The target is a phospholipid N-methyltransferase from Celerinatantimonas, possibly a single domain of it.

Target sequence: MPENQSLFRRLTAPMSAFFQINFIHSKILFARQFLSTPRTVGAIAPSSRFLARKMVEQIDFNSARCIVEIGPGTGVFTDLLIKRRSDHCEIILIETNEVFVQQLNERYGHLDNVRIIHDSGEKINLYKMKYGIEHIDYIVSGIPFSSLPAQVSTNILSTVNKALSPNGRFILFQYSLMKVKTITTWFDITFIERSWANLPPAYVFTCRSKQIQS

Starting minibinder sequence: QSIIVIILEEILEELLESNDKVLKKLAEFFNSKDDDEEEEEELLKEDEEYSSEIMTVMALIEAASQ

However believable they seem, all structures and binding effects here are computed predictions, not measurements.

Trial 1 applies Asn19Tyr + Leu26Tyr + Asn31Val to the starting binder, the first incumbent. Asn19 grazes target Arg194 and Trp196, Leu26 grazes target Leu177 and Ile192, and Asn31 rests on target Asp188 and Ile189, hydrogen-bonding to the latter's backbone. Predicted binding is much weaker. Both tyrosines gain contacts, but Val31 hardly reaches Ile189. Valine's side chain cannot hydrogen-bond, a loss that may outweigh those gains.

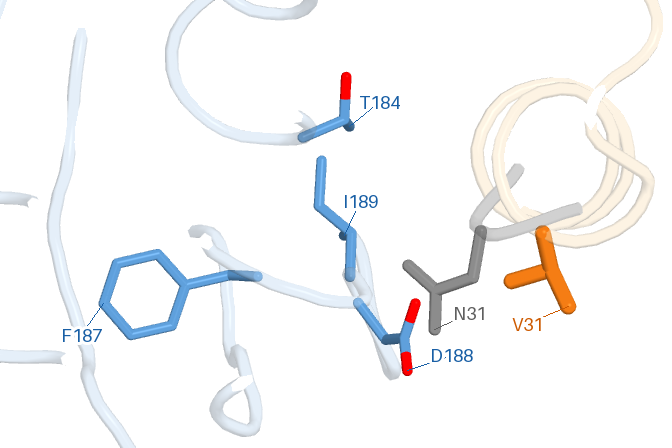
Asn31Val beside target Asp188 and Ile189, with the old side chain gray, the new one orange and target residues blue. These views use one predicted model apiece and draw its polar contacts as dashes; only those that persist from model to model count as bonds in the text.

Trial 2 is Phe30Trp + Met55Phe + Leu60Met. Phe30 lies against target Val180, Met55 against target Trp196 and Pro201, and Leu60 has no lasting target contact. The predicted effect is negative. Trp30 adds target Leu177 and Ile192, and Phe55 keeps methionine's partners, but binder Met58 leaves Trp196. A rigid ring at 55 may displace this neighbor.

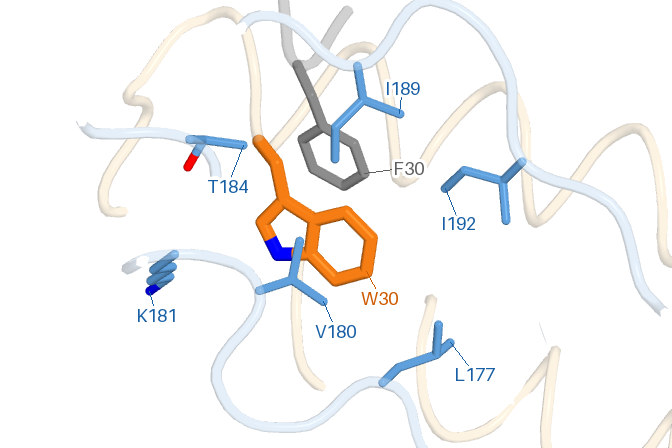
Phe30Trp among target Leu177, Val180 and Ile192.

Trial 3 makes Asn19His + Asp47Asn + Glu53Met. Asn19 skims target Arg194 and Trp196, Asp47 forms a salt bridge with Arg194 and a hydrogen bond with target Tyr203, and Glu53 has no steady partner. The set is predicted to be harmless but no help, so the incumbent stays. Asn47 keeps the hydrogen bond without the salt bridge, His19 settles against Arg194 and Trp196, and Met53 finds target Ile24. New packing may offset the lost charge pair and the contacts shed elsewhere.

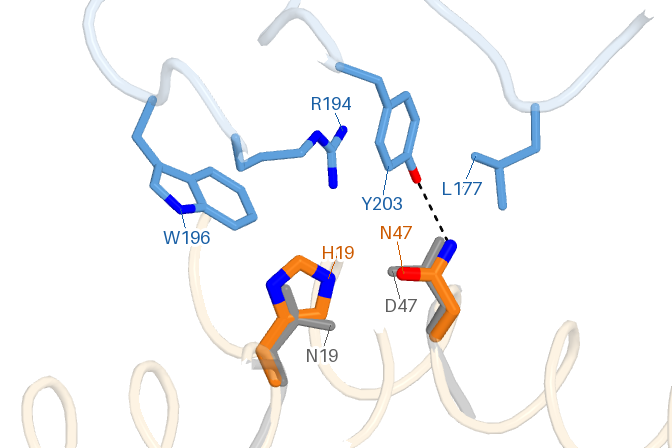
Asp47Asn and Asn19His near target Arg194, Trp196 and Tyr203.

In trial 4, Phe30His + Glu40Tyr + Ser51Trp alters the ring on target Val180, the salt bridge to target Lys181, and a serine that hydrogen-bonds to target Arg194 beside Trp196. This is predicted to impair binding severely. No reliable binding arrangement emerges, so there are no new contacts to read. Tryptophan may be too large for serine's place, and the lost acid could add to the cost.

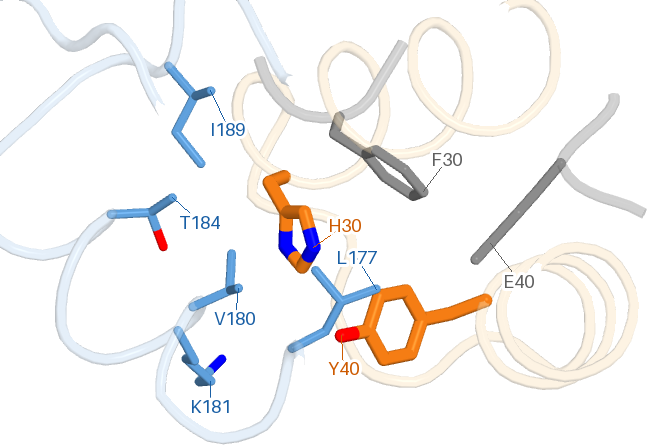
Phe30His and Glu40Tyr with target Leu177, Val180 and Lys181.

Trial 5 combines Ala27Ile + Phe30Trp + Ser32Ala. Ala27 nestles against target Ile189 and Ile192, Phe30 meets target Val180, and Ser32 lacks a regular partner. The predicted effect is strongly negative. The binder cannot be placed with confidence. A branched side chain may overfill the space around alanine's methyl group, especially with a larger ring a helical turn away.

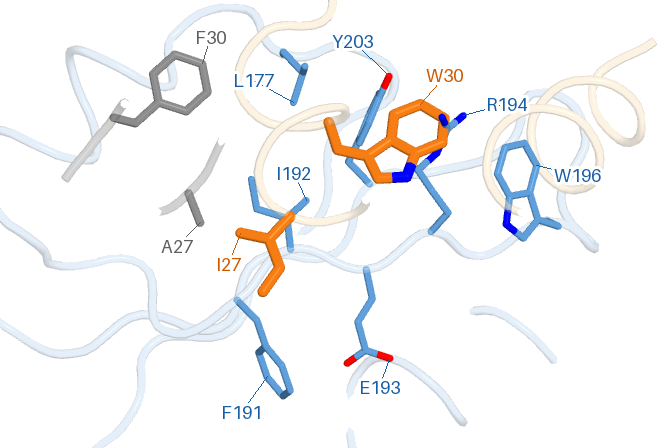
Phe30Trp and Ala27Ile with target Leu177, Phe191 and Ile192.

Trial 6 is Ile11Leu + Phe30His + Glu62Asp. Binder Ile11 brushes the target's Leu11, Phe30 sits on target Val180, and Glu62 makes no persistent contact. Predicted binding is weaker. The new leucine has no stable partner, His30 touches target Val180 and Thr184, and Asp62 reaches target Leu35. Polar histidine probably suits the nonpolar patch around Val180 less well than phenylalanine does.

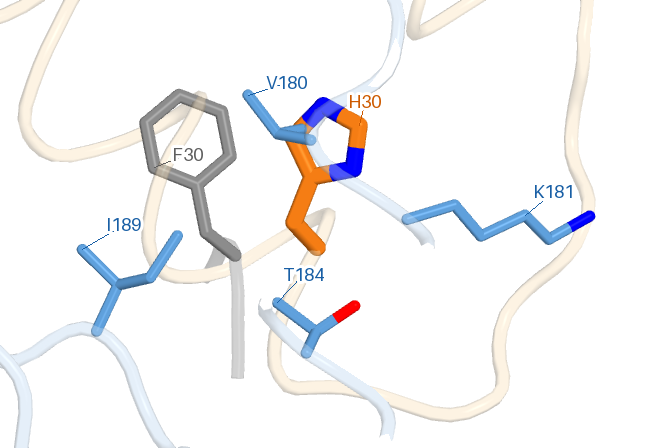
Phe30His next to target Val180 and Thr184.

Trial 7 introduces Glu14Arg + Leu16Arg + Asn19Tyr. Glu14 has no steady target contact, Leu16 leans on target Trp196, and Asn19 only just reaches that ring and target Arg194. The combination is predicted to improve binding and becomes the incumbent. Tyr19 lies against both target residues and hydrogen-bonds to Arg194, while Arg14 stays free and Arg16 merely skims Trp196. As the binder shifts, its Leu26 gains target Leu177 and its Leu23 leaves target Arg194 and Tyr203. Tyrosine's ring and hydroxyl plausibly explain the gain, though they are not tested alone and did not rescue trial 1.

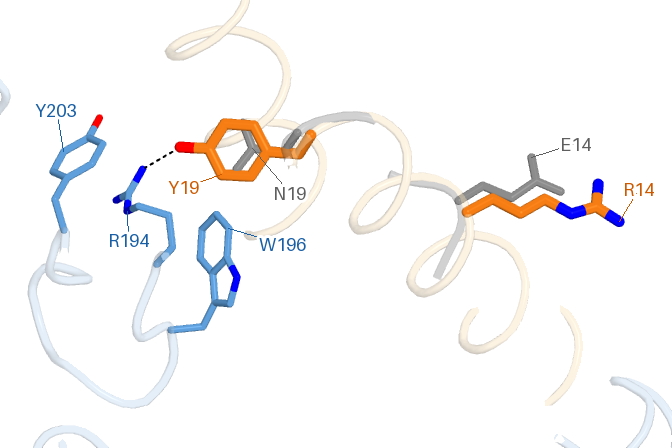
Asn19Tyr and Glu14Arg with target Arg194, Trp196 and Tyr203.

Trial 8 makes Glu13Leu + Leu23Trp + Ile54Val. Glu13 holds no lasting contact, Leu23 rests on target Ile192, and Ile54 on target Trp196. These replacements are predicted to be very harmful. The modelled complex is too uncertain to interpret. Tryptophan may crowd Ile192, while the shorter valine would offer Trp196 less surface.

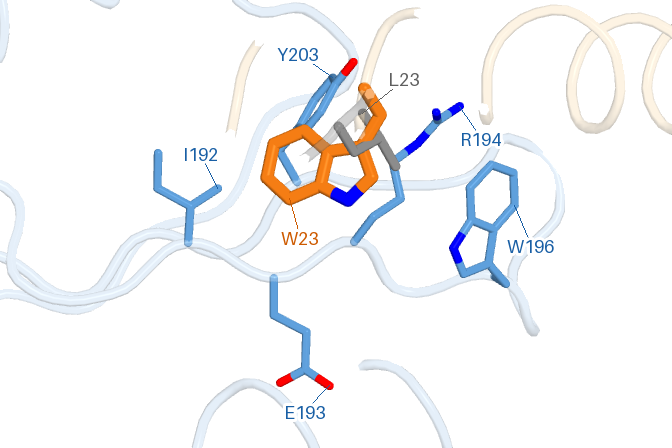
Leu23Trp near target Ile192, Arg194 and Tyr203.

In trial 9 the replacements are Ile6Leu + Tyr19Phe + Leu23Met. Ile6 grazes target Arg9, Tyr19 covers target Arg194 and Trp196 and hydrogen-bonds to the arginine, and Leu23 touches target Ile192. Predicted binding is far weaker. Phe19 keeps the packing but loses the hydrogen bond, and Met23 contacts target Ile192 and Tyr203. The missing hydroxyl is a likely cause, although the other replacements may contribute.

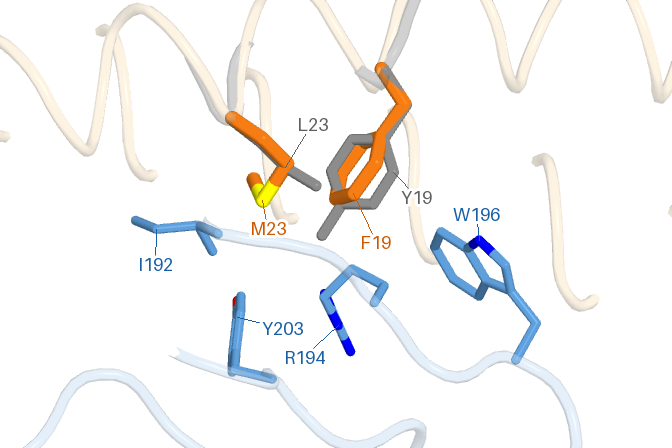
Tyr19Phe and Leu23Met beside target Ile192, Arg194 and Trp196.

Trial 10 is Tyr19Gln + Ala27Leu + Glu62Val, replacing the tyrosine on target Arg194 and Trp196, the alanine on target Ile189 and Ile192, and an unengaged glutamate. The predicted effect is large and negative. Gln19 scarcely reaches tyrosine's partners. Leu27 still meets both isoleucines, but binder Leu23 and Leu26 lose target Ile192 and Leu177, respectively. Bulk at 27 may lever the first helix away, compounding the loss of the ring.

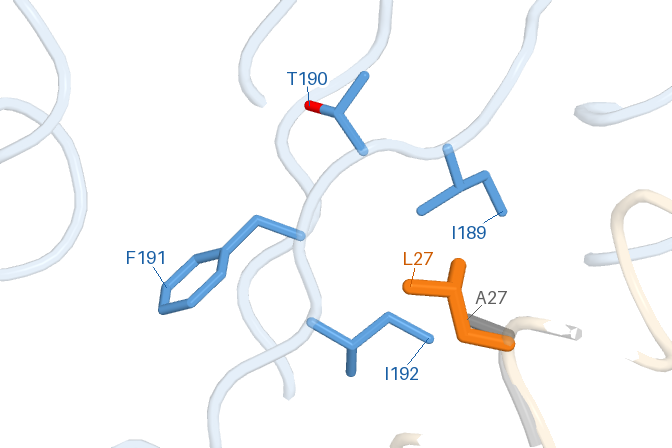
Ala27Leu against target Ile189 and Ile192.

Trial 11 brings Arg16Tyr + Leu26Asp + Glu62Gln. Arg16 lightly touches target Trp196, Leu26 lies on target Leu177, and Glu62 has no regular partner. The set is predicted to impair binding greatly, and it yields no dependable placement. Putting a charged aspartate against a leucine is probably costly, since it would shed water without gaining a polar partner.

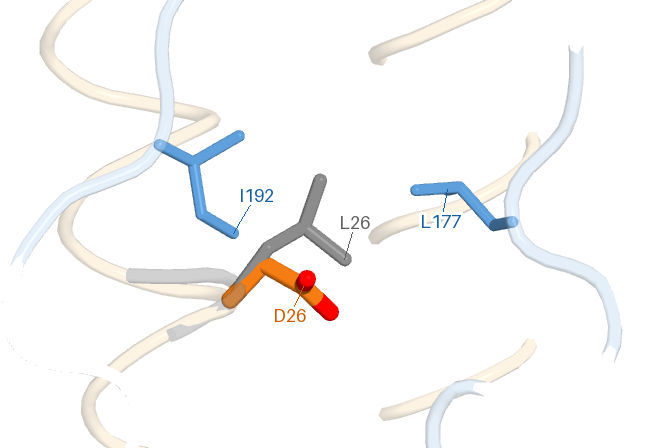
Leu26Asp with target Leu177 and Ile192.

Trial 12 applies Lys21Glu + Ser51Thr + Glu53Met. Of the old residues, only Ser51 steadily engages the target, hydrogen-bonding to its Arg194 and touching its Trp196. The replacements are predicted to be helpful, and all pass into the new incumbent. Thr51 preserves both interactions, Met53 reaches target Phe8, and Glu21 remains unengaged. Threonine adds a methyl group while keeping the hydroxyl, and methionine may extend the nonpolar interface. Neither can take sole credit, and Met53 met a different partner in trial 3, with no net gain.

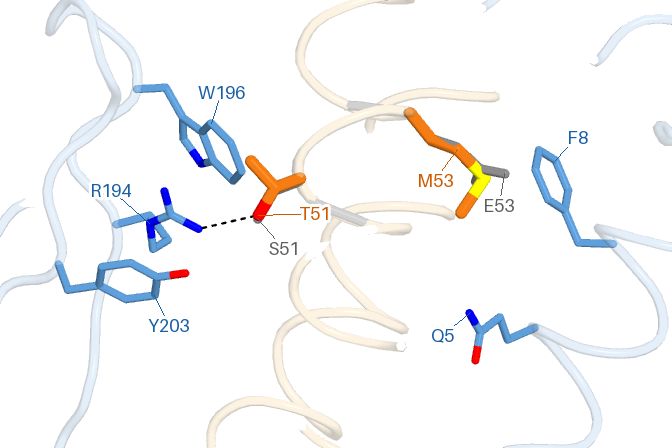
Ser51Thr and Glu53Met with target Phe8, Arg194 and Trp196.

Trial 13 makes Phe30Arg + Asn31Tyr + Ile54Val. Phe30 now contacts target Val180 and Lys181, with a backbone hydrogen bond to target Thr184. Asn31 bonds to the backbone of target Ile189, and Ile54 rests on target Trp196. Predicted binding is much weaker, and the binder's position is unresolved. Losing both the nonpolar ring and the neighboring amide may release this end of the helix, though Ile54Val also featured in trial 8.

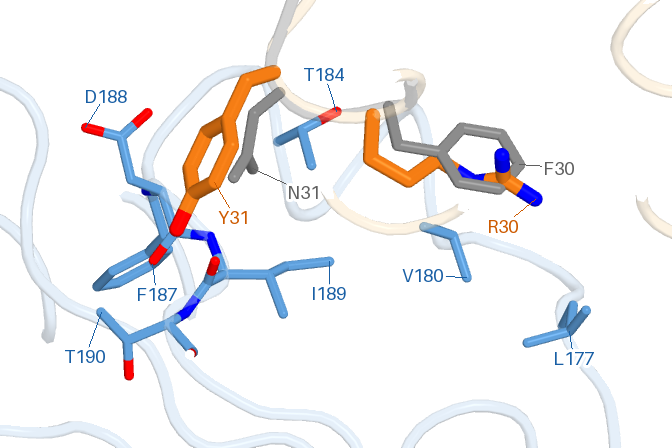
Asn31Tyr and Phe30Arg near target Val180, Asp188 and Ile189.

Trial 14 is Arg14Ala + Phe30Trp + Ala63Ile. Arg14 and Ala63 lack steady contacts, while Phe30 engages target Val180, Lys181 and Thr184. Predicted binding is essentially unchanged, and the incumbent is kept. Trp30 spreads over target Leu177, Val180, Ile189 and Ile192, but binder Leu26 loses Leu177. The larger ring seems to trade contacts rather than add strength, suggesting that its companions mattered in trials 2 and 5.

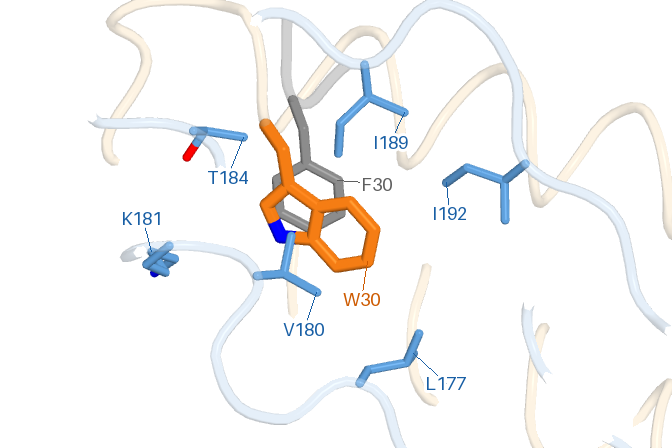
Phe30Trp amid target Leu177, Val180, Ile189 and Ile192.

Trial 15 combines Glu40Tyr + Glu49Asp + Ile54Phe. Glu40 forms a salt bridge with target Lys181, Glu49 has no persistent partner, and Ile54 touches target Trp196. The set is predicted to be harmful. Tyr40 only brushes target Leu177, Asp49 stays unengaged, and Phe54 remains on Trp196. The lost salt bridge is the likeliest cause, apparently not repaid by new backbone hydrogen bonds from binder Phe29 and Phe30 to Lys181.

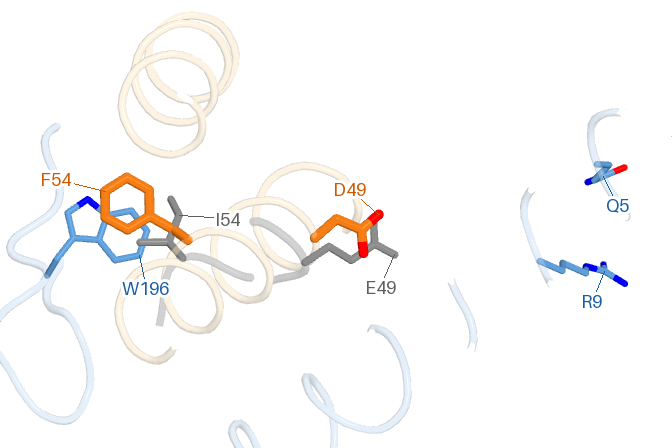
Ile54Phe and Glu49Asp with target Gln5, Arg9 and Trp196.

The best design overall is the incumbent from trial 12, which carries Glu14Arg + Leu16Arg + Asn19Tyr + Lys21Glu + Ser51Thr + Glu53Met. Its predicted binding is stronger than the starting binder's, and its interface is modelled with confidence.

Final sequence: QSIIVIILEEILERLRESYDEVLKKLAEFFNSKDDDEEEEEELLKEDEEYTSMIMTVMALIEAASQ

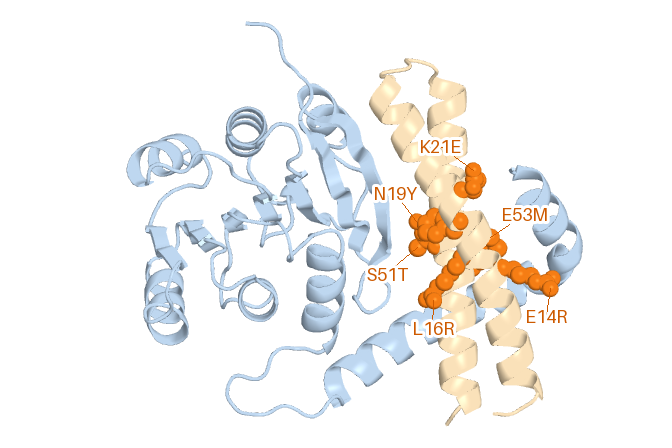
The whole final complex, with the target pale blue, the binder pale orange and side chains that differ from the start as orange spheres.

The predictions favor a binder whose two helices both engage target Arg194 and Trp196. That means a ring with a hydroxyl at binder position 19, a small hydroxyl-bearing residue at 51, and nonpolar Ile54, Met55 and Met58 around the tryptophan. Binder Asp47 links target Arg194 and Tyr203, though asparagine is tolerated there in one combination.

Across target Leu177, Val180, Ile189 and Ile192, the favored binder residues are leucines at 23 and 26, a small alanine at 27, and phenylalanine at 30, where tryptophan brings no evident advantage. Polar anchors flank this patch: binder Asn31 bonds to the target backbone at Ile189, and binder Glu40 pairs with target Lys181. Methionine at 53 may usefully extend the interface to target Phe8.

The predictions argue against extra bulk at binder positions 23 and 27, a large ring at 51, charge at 26, histidine or arginine at 30, and giving up the polar interactions at 19, 31 and 40. Because every trial changes several residues together, each of these preferences remains an inference.